# Shaping a minibinder for the B12 binding domain of methylmalonyl-CoA mutase

The target, the B12 binding domain of methylmalonyl-CoA mutase: MSERIRVVVAKPGLDGHDRGAKVVARALRDAGMEVVYTGLHQTPEQIVETTIQEDADAVGLSVLSGAHMTLFTRVVELLRERGAEDVVVFGGGIIPTHDFAPLAELGVAKVFTPGATTTEIVDWVRQHVATQPVQSGPV

The starting binder, a helical protein of 79 residues: PSLLELVERIRAAGSPEEKMDVFIELLKELERLRNSPEVKEIIRENFEILRRVFSSYNGVAFRDALDELDYLEERFLNQ

In silico complex, binder last:
């Protein structure tokens, strides 16, 4: 039977703006993916722990401007520290466009523009997130 | 730029990306001026227009932006 992409959808930081994240989580589920929605106010450490525990293929962060660089940076750093660099990090939300390139340099595979629809997000995840077991080696 | 100038730039911007970038500047300026009576006036006079602008987009980030407008109204007008 086919492998399913597993995605953690998270809303880090202190803001309570989860309408976008819920809509994305629903769209990914409707497309046949396994989705773990962490809820509001998760720390980067909690998000990464969930990502590792769920053996997720990707983590999507919905963020508000201001803390976005710090939050993305911390998630990427923690994934690297845990040997989970193969987890695809993507994001969206209220993010200034001048930070899109810096986020890509940090290792964020995609930051969706404000105009991006759920269809565009689902399609991108299907095309760029591998479901195949990638053995990091027996260590 | 004044709060009203930022509102007018959001309305006039030709792309959703530019609208969001200017909205972020508006959020920063509202916080900087948080104790000024001007903030309440801007919210009362302009946020319904901004809601109409943001609601015209299907983009996921604009749903979060609508939530932010609601939060700011509650924060500044419902004290």
């Amino acid at each position: 039977m086919s492998e399913r992409i597993r995605v953690v959808v998270a809303k880090p930081g202190l803001d309570g703006h989860d309408r976008g994240a819920k809509v994305v989580a629903r769209a990914l589920r409707d497309a046949g993916m396994e989705v773990v929605y962490t809820g509001l106010h998760q720390t980067p450490e909690q998000i990464v722990e969930t990502t590792i525990q769920e053996d997720a293929d990707a983590v999507g962060l919905s963020v508000l401007s201001g803390a976005h660089m710090t939050l993305f940076t911390r998630v990427v750093e923690l994934l690297r520290e845990r040997g989970a660099e193969d987890v695809v990090v993507f994001g969206g939300g209220i993010i200034p466009t001048h930070d899109f390139a810096p986020l890509a340099e940090l290792g964020v595979a995609k930051v969706f523009t404000p105009g991006a629809t759920t269809t565009e997000i689902v399609d991108w995840v299907r095309q760029h997130v591998a479901t195949q077991p990638v053995q990091s080696g027996p260590v | 730029p004044s709060l009203l100038e930022l509102v007018e730039r959001i309305r006039a911007a030709g792309s959703p990306e530019e609208k969001m970038d200017v909205f972020i500047e508006l959020l920063k300026e509202l916080e900087r001026l948080r104790n000024s009576p001007e903030v309440k006036e801007i919210i009362r006079e302009n946020f319904e227009i901004l809601r109409r602008v943001f609601s015209s987009y299907n983009g996921v980030a604009f749903r979060d932006a609508l939530d932010e407008l609601d939060y700011l109204e509650e924060r500044f007008l419902n004290q």

The site combines a helical stretch of the target (R19, G20, V23, V24) with several loops, including those carrying H17, G93 to P96, and T113 to T118. The binder meets it with helices 2 and 4.

Every structure and binding effect described here comes from computation, and nothing has been measured. Each variant is built on, and compared with, the best design so far, called the parent.

## E17Y and I24T

Both replacements lie in binder helix 2, where E17 rests against target T97 and T113, and I24 nestles among target S65, I94, I95 and P96.

Predicted affinity falls sharply, and the variant cannot be placed reliably on the target. Threonine may cover the largely nonpolar patch poorly, or tyrosine may be too bulky; their effects cannot be separated.

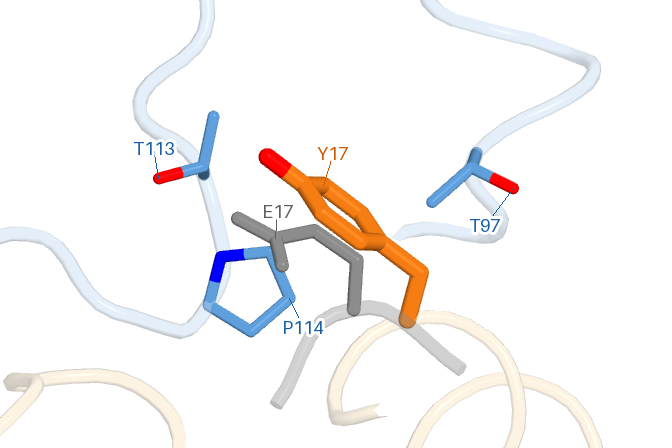
E17Y beside target T97, T113 and P114, with the old side chain in gray, the new one in orange and target residues in blue. The close-ups each come from a single predicted structure, whose polar contacts are dashed; the text follows the consensus of the predictions, so the two can differ.

## N58P and R63I

Binder N58, in the loop before helix 4, has no lasting contact with the target. Binder R63, within that helix, lies against target R19 and V23.

Predicted affinity rises greatly, and this variant becomes the parent. P58 now touches target T117, while I63 keeps the neighbors that arginine had. Isoleucine plausibly suits V23 and the hydrocarbon stem of R19 while removing a repulsion between positive charges, and proline may stiffen the loop. Either replacement could be responsible.

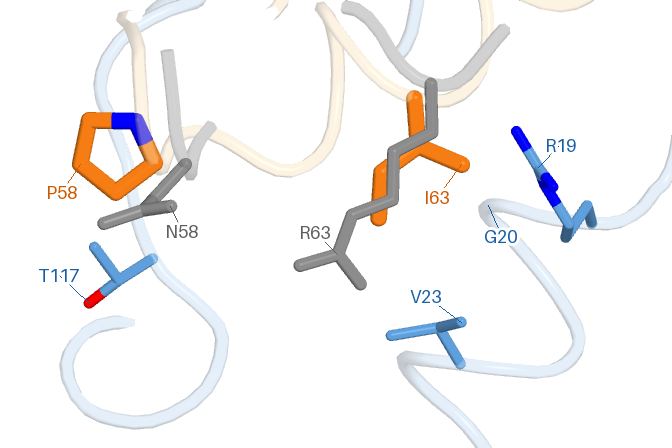
R63I and N58P with target R19, G20, V23 and T117.

## D21S and D64F

Binder D21 hydrogen bonds to the backbone and side chain of target T97. Binder D64, in helix 4, hydrogen bonds to the backbone of target G20 and touches I94.

The pair is predicted to be severely damaging. S21 loses hold of T97, and F64 lies against target G20, A21, S62, G92 and G93 without aspartate's hydrogen bond. The added surface contact apparently cannot repay the loss of polar anchors on both helices.

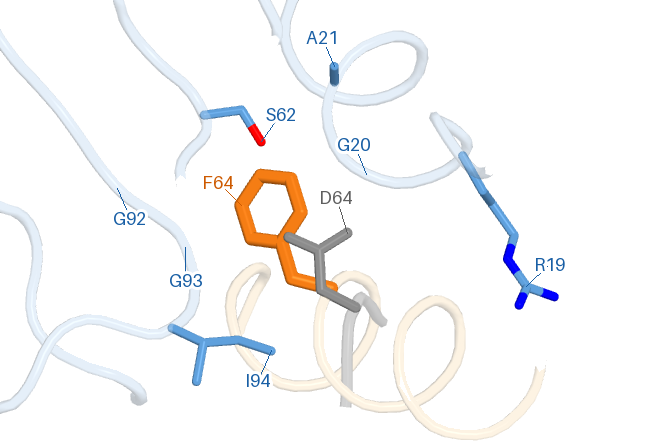
D64F among target R19, G20, A21, S62, G92, G93 and I94.

## D64F and E74Y

Here the replacement of binder D64, the partner of target G20, accompanies one at E74, farther along helix 4 and off the interface.

A large drop in predicted affinity follows. Y74 finds no partner, F64 settles by target G20, A21, S62 and G93, and binder P16 and E17 lose their contacts. The ring may be changing how helix 2 sits, although a cost from Y74 is also possible.

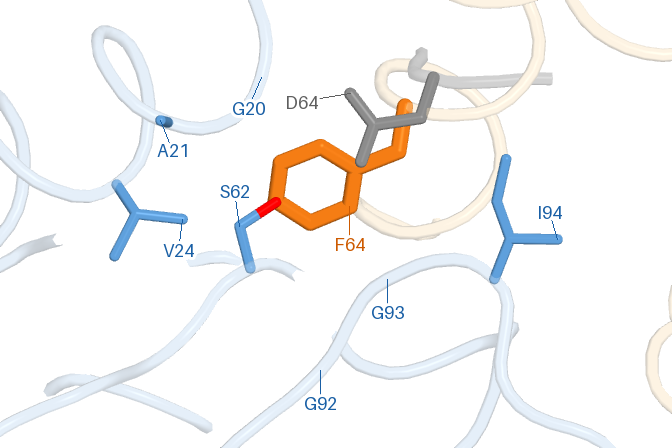
D64F with target G20, A21, V24, S62, G92, G93 and I94.

## S15T and D64F

Binder S15 precedes helix 2 and does not engage the target, whereas D64 meets target G20 and I94.

Predicted affinity falls. T15 stays unengaged, and F64 touches a broad patch that includes I94, but the hydrogen bond to G20 is gone. A longer set of contacts need not mean a better fit.

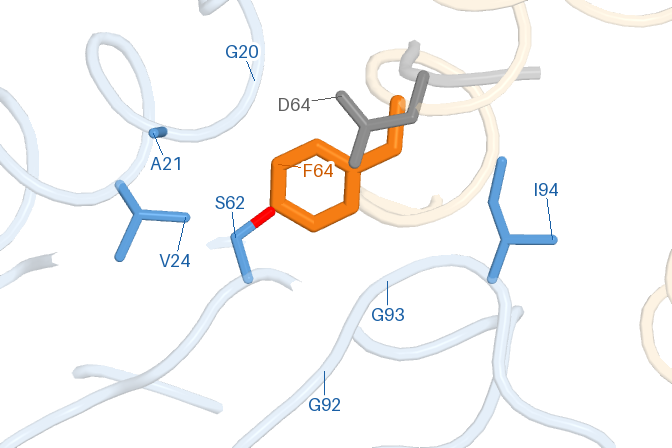
D64F surrounded by target G20, A21, V24, S62, G92, G93 and I94.

## P16K

Binder P16 begins helix 2 and leans on target G115.

Lysine here is predicted to be damaging. It still reaches G115, but binder E17, V60 and A61 lose touch with target T113, T118 and G93, respectively. Proline's rigid ring suits the start of a helix and may help keep this edge of the interface in place.

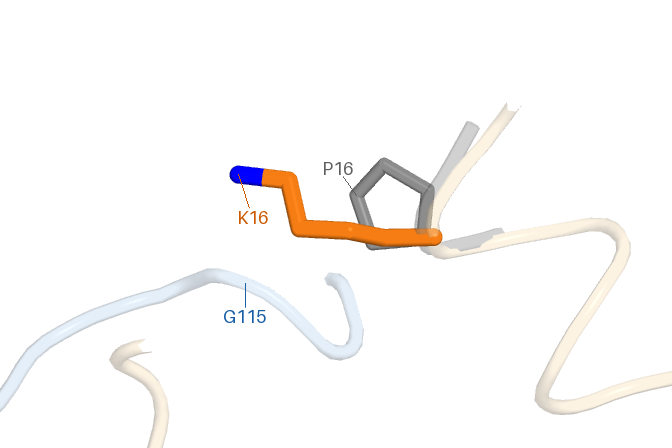
P16K next to target G115.

## Y57E and D64F

Binder Y57 sits in the loop before helix 4 with no persistent target contact; D64 bonds to the backbone of target G20.

The combination is predicted to be tolerated, leaving affinity about level, and the parent is retained. E57 does not engage the target, and F64 again gives up the hydrogen bond to lie by G20, A21, S62 and G93. Both replacements could be neutral, or one could offset the other.

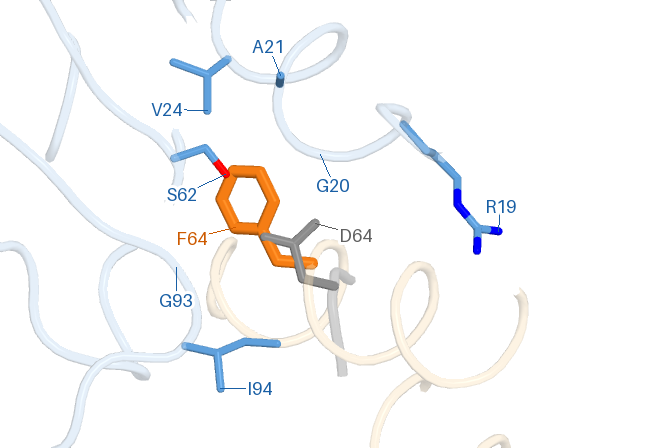
D64F near target R19, G20, A21, V24, S62, G93 and I94.

## N46M and D64F

Binder N46, in helix 3, is outside the interface. It is replaced together with D64, which contacts target G20 and I94.

This time predicted affinity falls steeply. M46 makes no steady contact, F64 takes its usual place, and binder P58 and V60 part from target T117 and G20. The contacts do not clearly account for so large a loss.

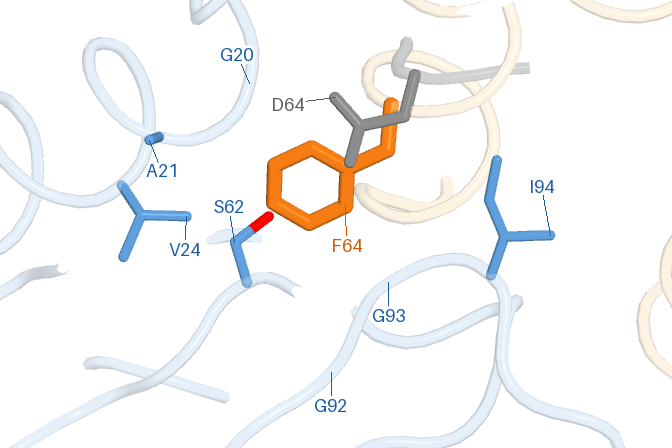
D64F beside target G20, A21, V24, S62, G92, G93 and I94.

## D64F

The only change is at binder D64, with its hydrogen bond to target G20 and its contact with I94.

On its own, the replacement lowers predicted affinity. F64 touches target G20, A21, S62 and G93, while binder V60 slips away from G20. Small residues leave their backbone accessible, and a carboxylate can accept a hydrogen bond from it where a phenyl ring makes a poor substitute. This cost suggests that Y57E was compensating in the earlier pair.

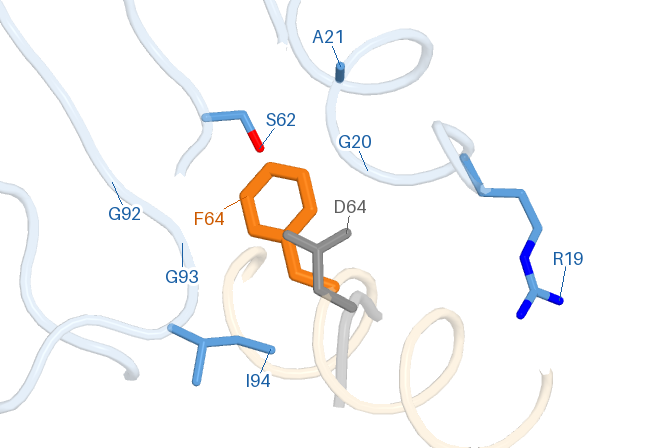
D64F against target R19, G20, A21, S62, G92, G93 and I94.

## L33K and D64F

Binder L33 lies late in helix 2, clear of the target, and D64 is the hydrogen bond partner of target G20.

The predicted damage is heavy, more so than for D64F alone. K33 remains off the interface, F64 lacks the hydrogen bond, and binder V60 loses target G20 and V24. Charging a leucine position might also unsettle the binder's own fold.

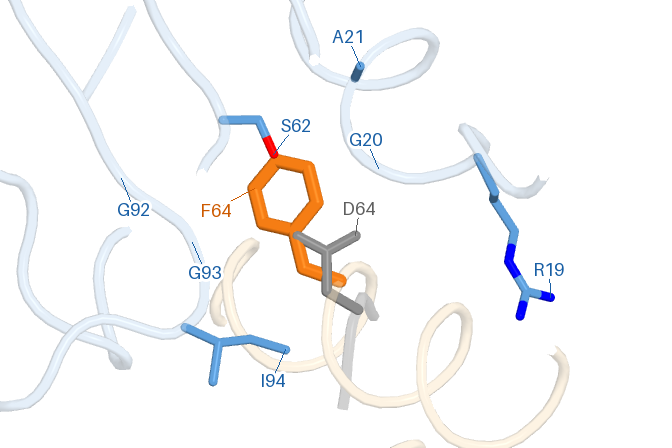
D64F amid target R19, G20, A21, S62, G92, G93 and I94.

## S15T and D21S

Binder S15 has no regular partner on the target, while D21 grips T97 through hydrogen bonds.

Predicted affinity falls a long way. Neither new residue holds a target contact, and binder D64 loses I94. Serine is probably too short to stand in for aspartate. Both variants carrying D21S fare very poorly, although neither tests it alone.

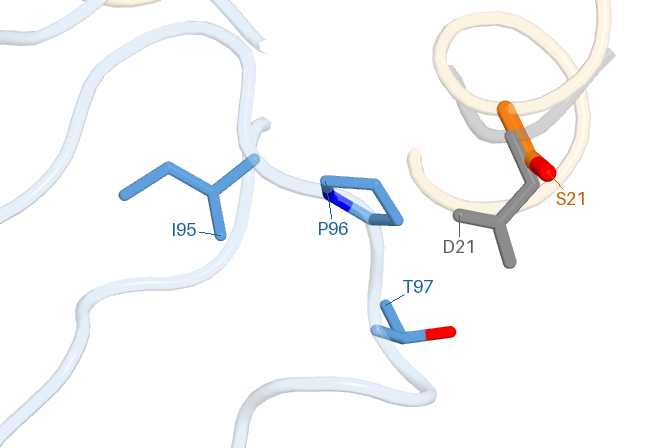
D21S with target I95, P96 and T97.

## M20I and G59S

Binder M20, in helix 2, lies across target I94 and P114. Binder G59, just before helix 4, only grazes target P114, G115 and A116.

Together they are predicted to be damaging. I20 keeps the same partners and S59 hydrogen bonds to the backbone of P114, but binder P58, A61 and F62 lose target T117, G93 and P114. Serine may reshape the loop, or branched isoleucine may fit less well than flexible methionine.

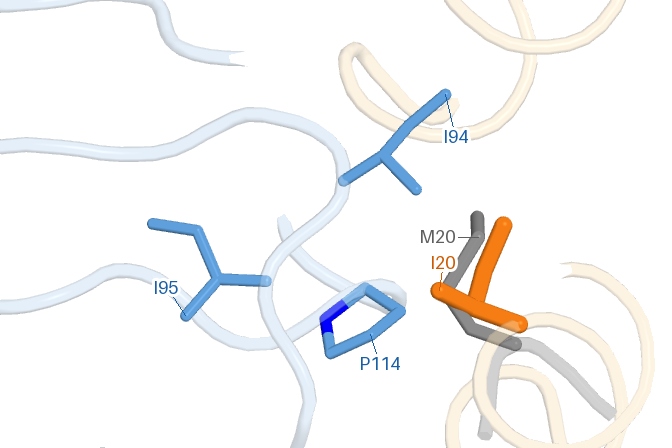
M20I by target I94, I95 and P114.

## D64F and R75K

Binder D64 contacts target G20 and I94, whereas R75, near the end of helix 4, has no stable target contact.

Predicted affinity declines, much as with D64F alone. K75 stays uninvolved and preserves the charge, so the likely cause is F64, which lies by target G20 without the hydrogen bond.

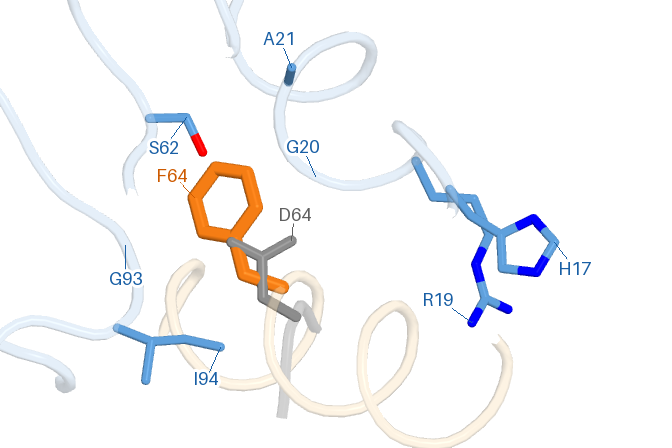
D64F alongside target H17, R19, G20, A21, S62, G93 and I94.

## L66D

Binder L66 belongs to helix 4 but makes no sustained contact with the target.

Aspartate is predicted to be highly damaging, and no dependable bound arrangement emerges. Leucine may brace the helix against the rest of the binder, a role that a short, charged side chain would fill poorly.

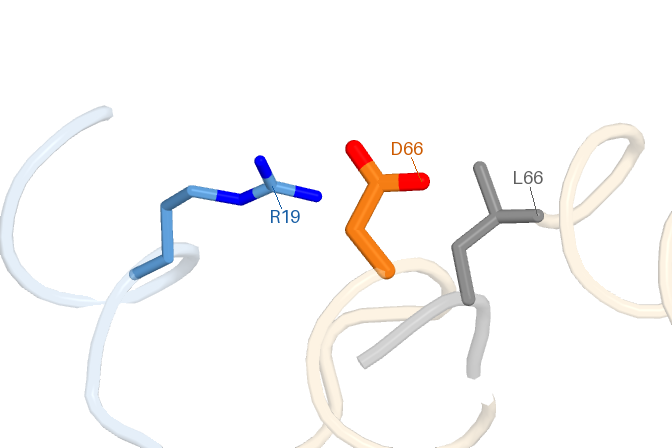
L66D near target R19, with the variant laid onto the parent's pose.

## Y57E

Binder Y57, the loop residue with no steady target partner, is now replaced alone.

The change is predicted to be advantageous, and the variant becomes the parent. E57 has no steady partner either, though binder P16 gains contact with target P114. The contacts offer little explanation; an effect on loop shape or overall charge is possible. The gain fits the idea that Y57E offset D64F.

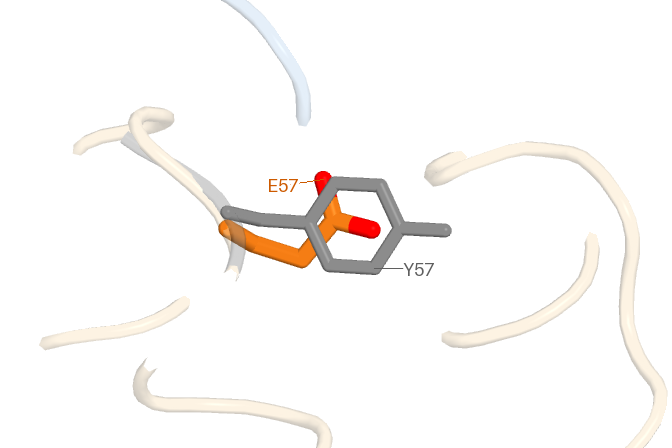
Y57E, with no target residue close enough to be drawn.

## F62H and E68D

In binder helix 4, F62 rests on target P114, and E68 just brushes target H17 and L64.

Predicted affinity plunges, and the model offers no trustworthy placement. Polar histidine may serve worse than phenylalanine against the proline ring, and aspartate is shorter and less favorable in helices than glutamate. The pair does not reveal which matters.

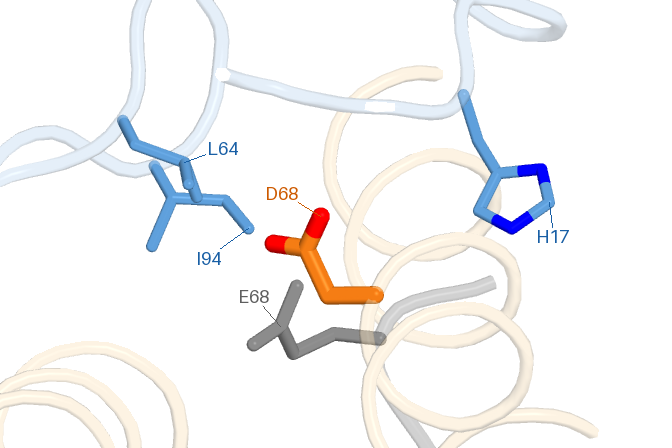
E68D with target H17, L64 and I94.

## What this target wants

The best design carries Y57E, N58P and R63I: PSLLELVERIRAAGSPEEKMDVFIELLKELERLRNSPEVKEIIRENFEILRRVFSSEPGVAFIDALDELDYLEERFLNQ

Its interface is modelled with confidence, and its predicted affinity is far above that of the start.

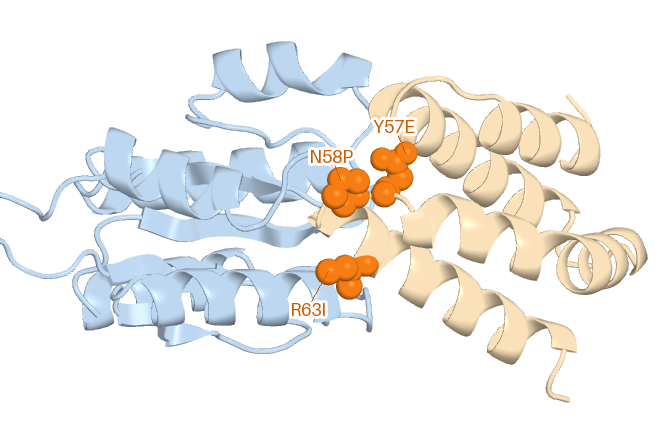
The final complex, with the target pale blue, the binder pale orange and side chains that differ from the start as orange spheres.

The predictions favor nonpolar contacts held in place by aspartates. Binder D64 bonds to the backbone of target G20, and binder D21 to T97. Around them, binder M20 and I24 cover target I94 and its neighbors, and F62 meets P114, though these positions were changed only in pairs. Binder V60, A61 and D67, the last forming a salt bridge with target R19, also carry the interface but were never varied.

The models also prefer proline at binder position 16, glutamate at 57, and proline at 58 combined with isoleucine at 63, facing target R19 and V23. They argue against phenylalanine at 64, lysine at 16, aspartate in place of L66 and, less directly, serine at 21. Extra contacts are not expected to help when they cost a well-placed hydrogen bond.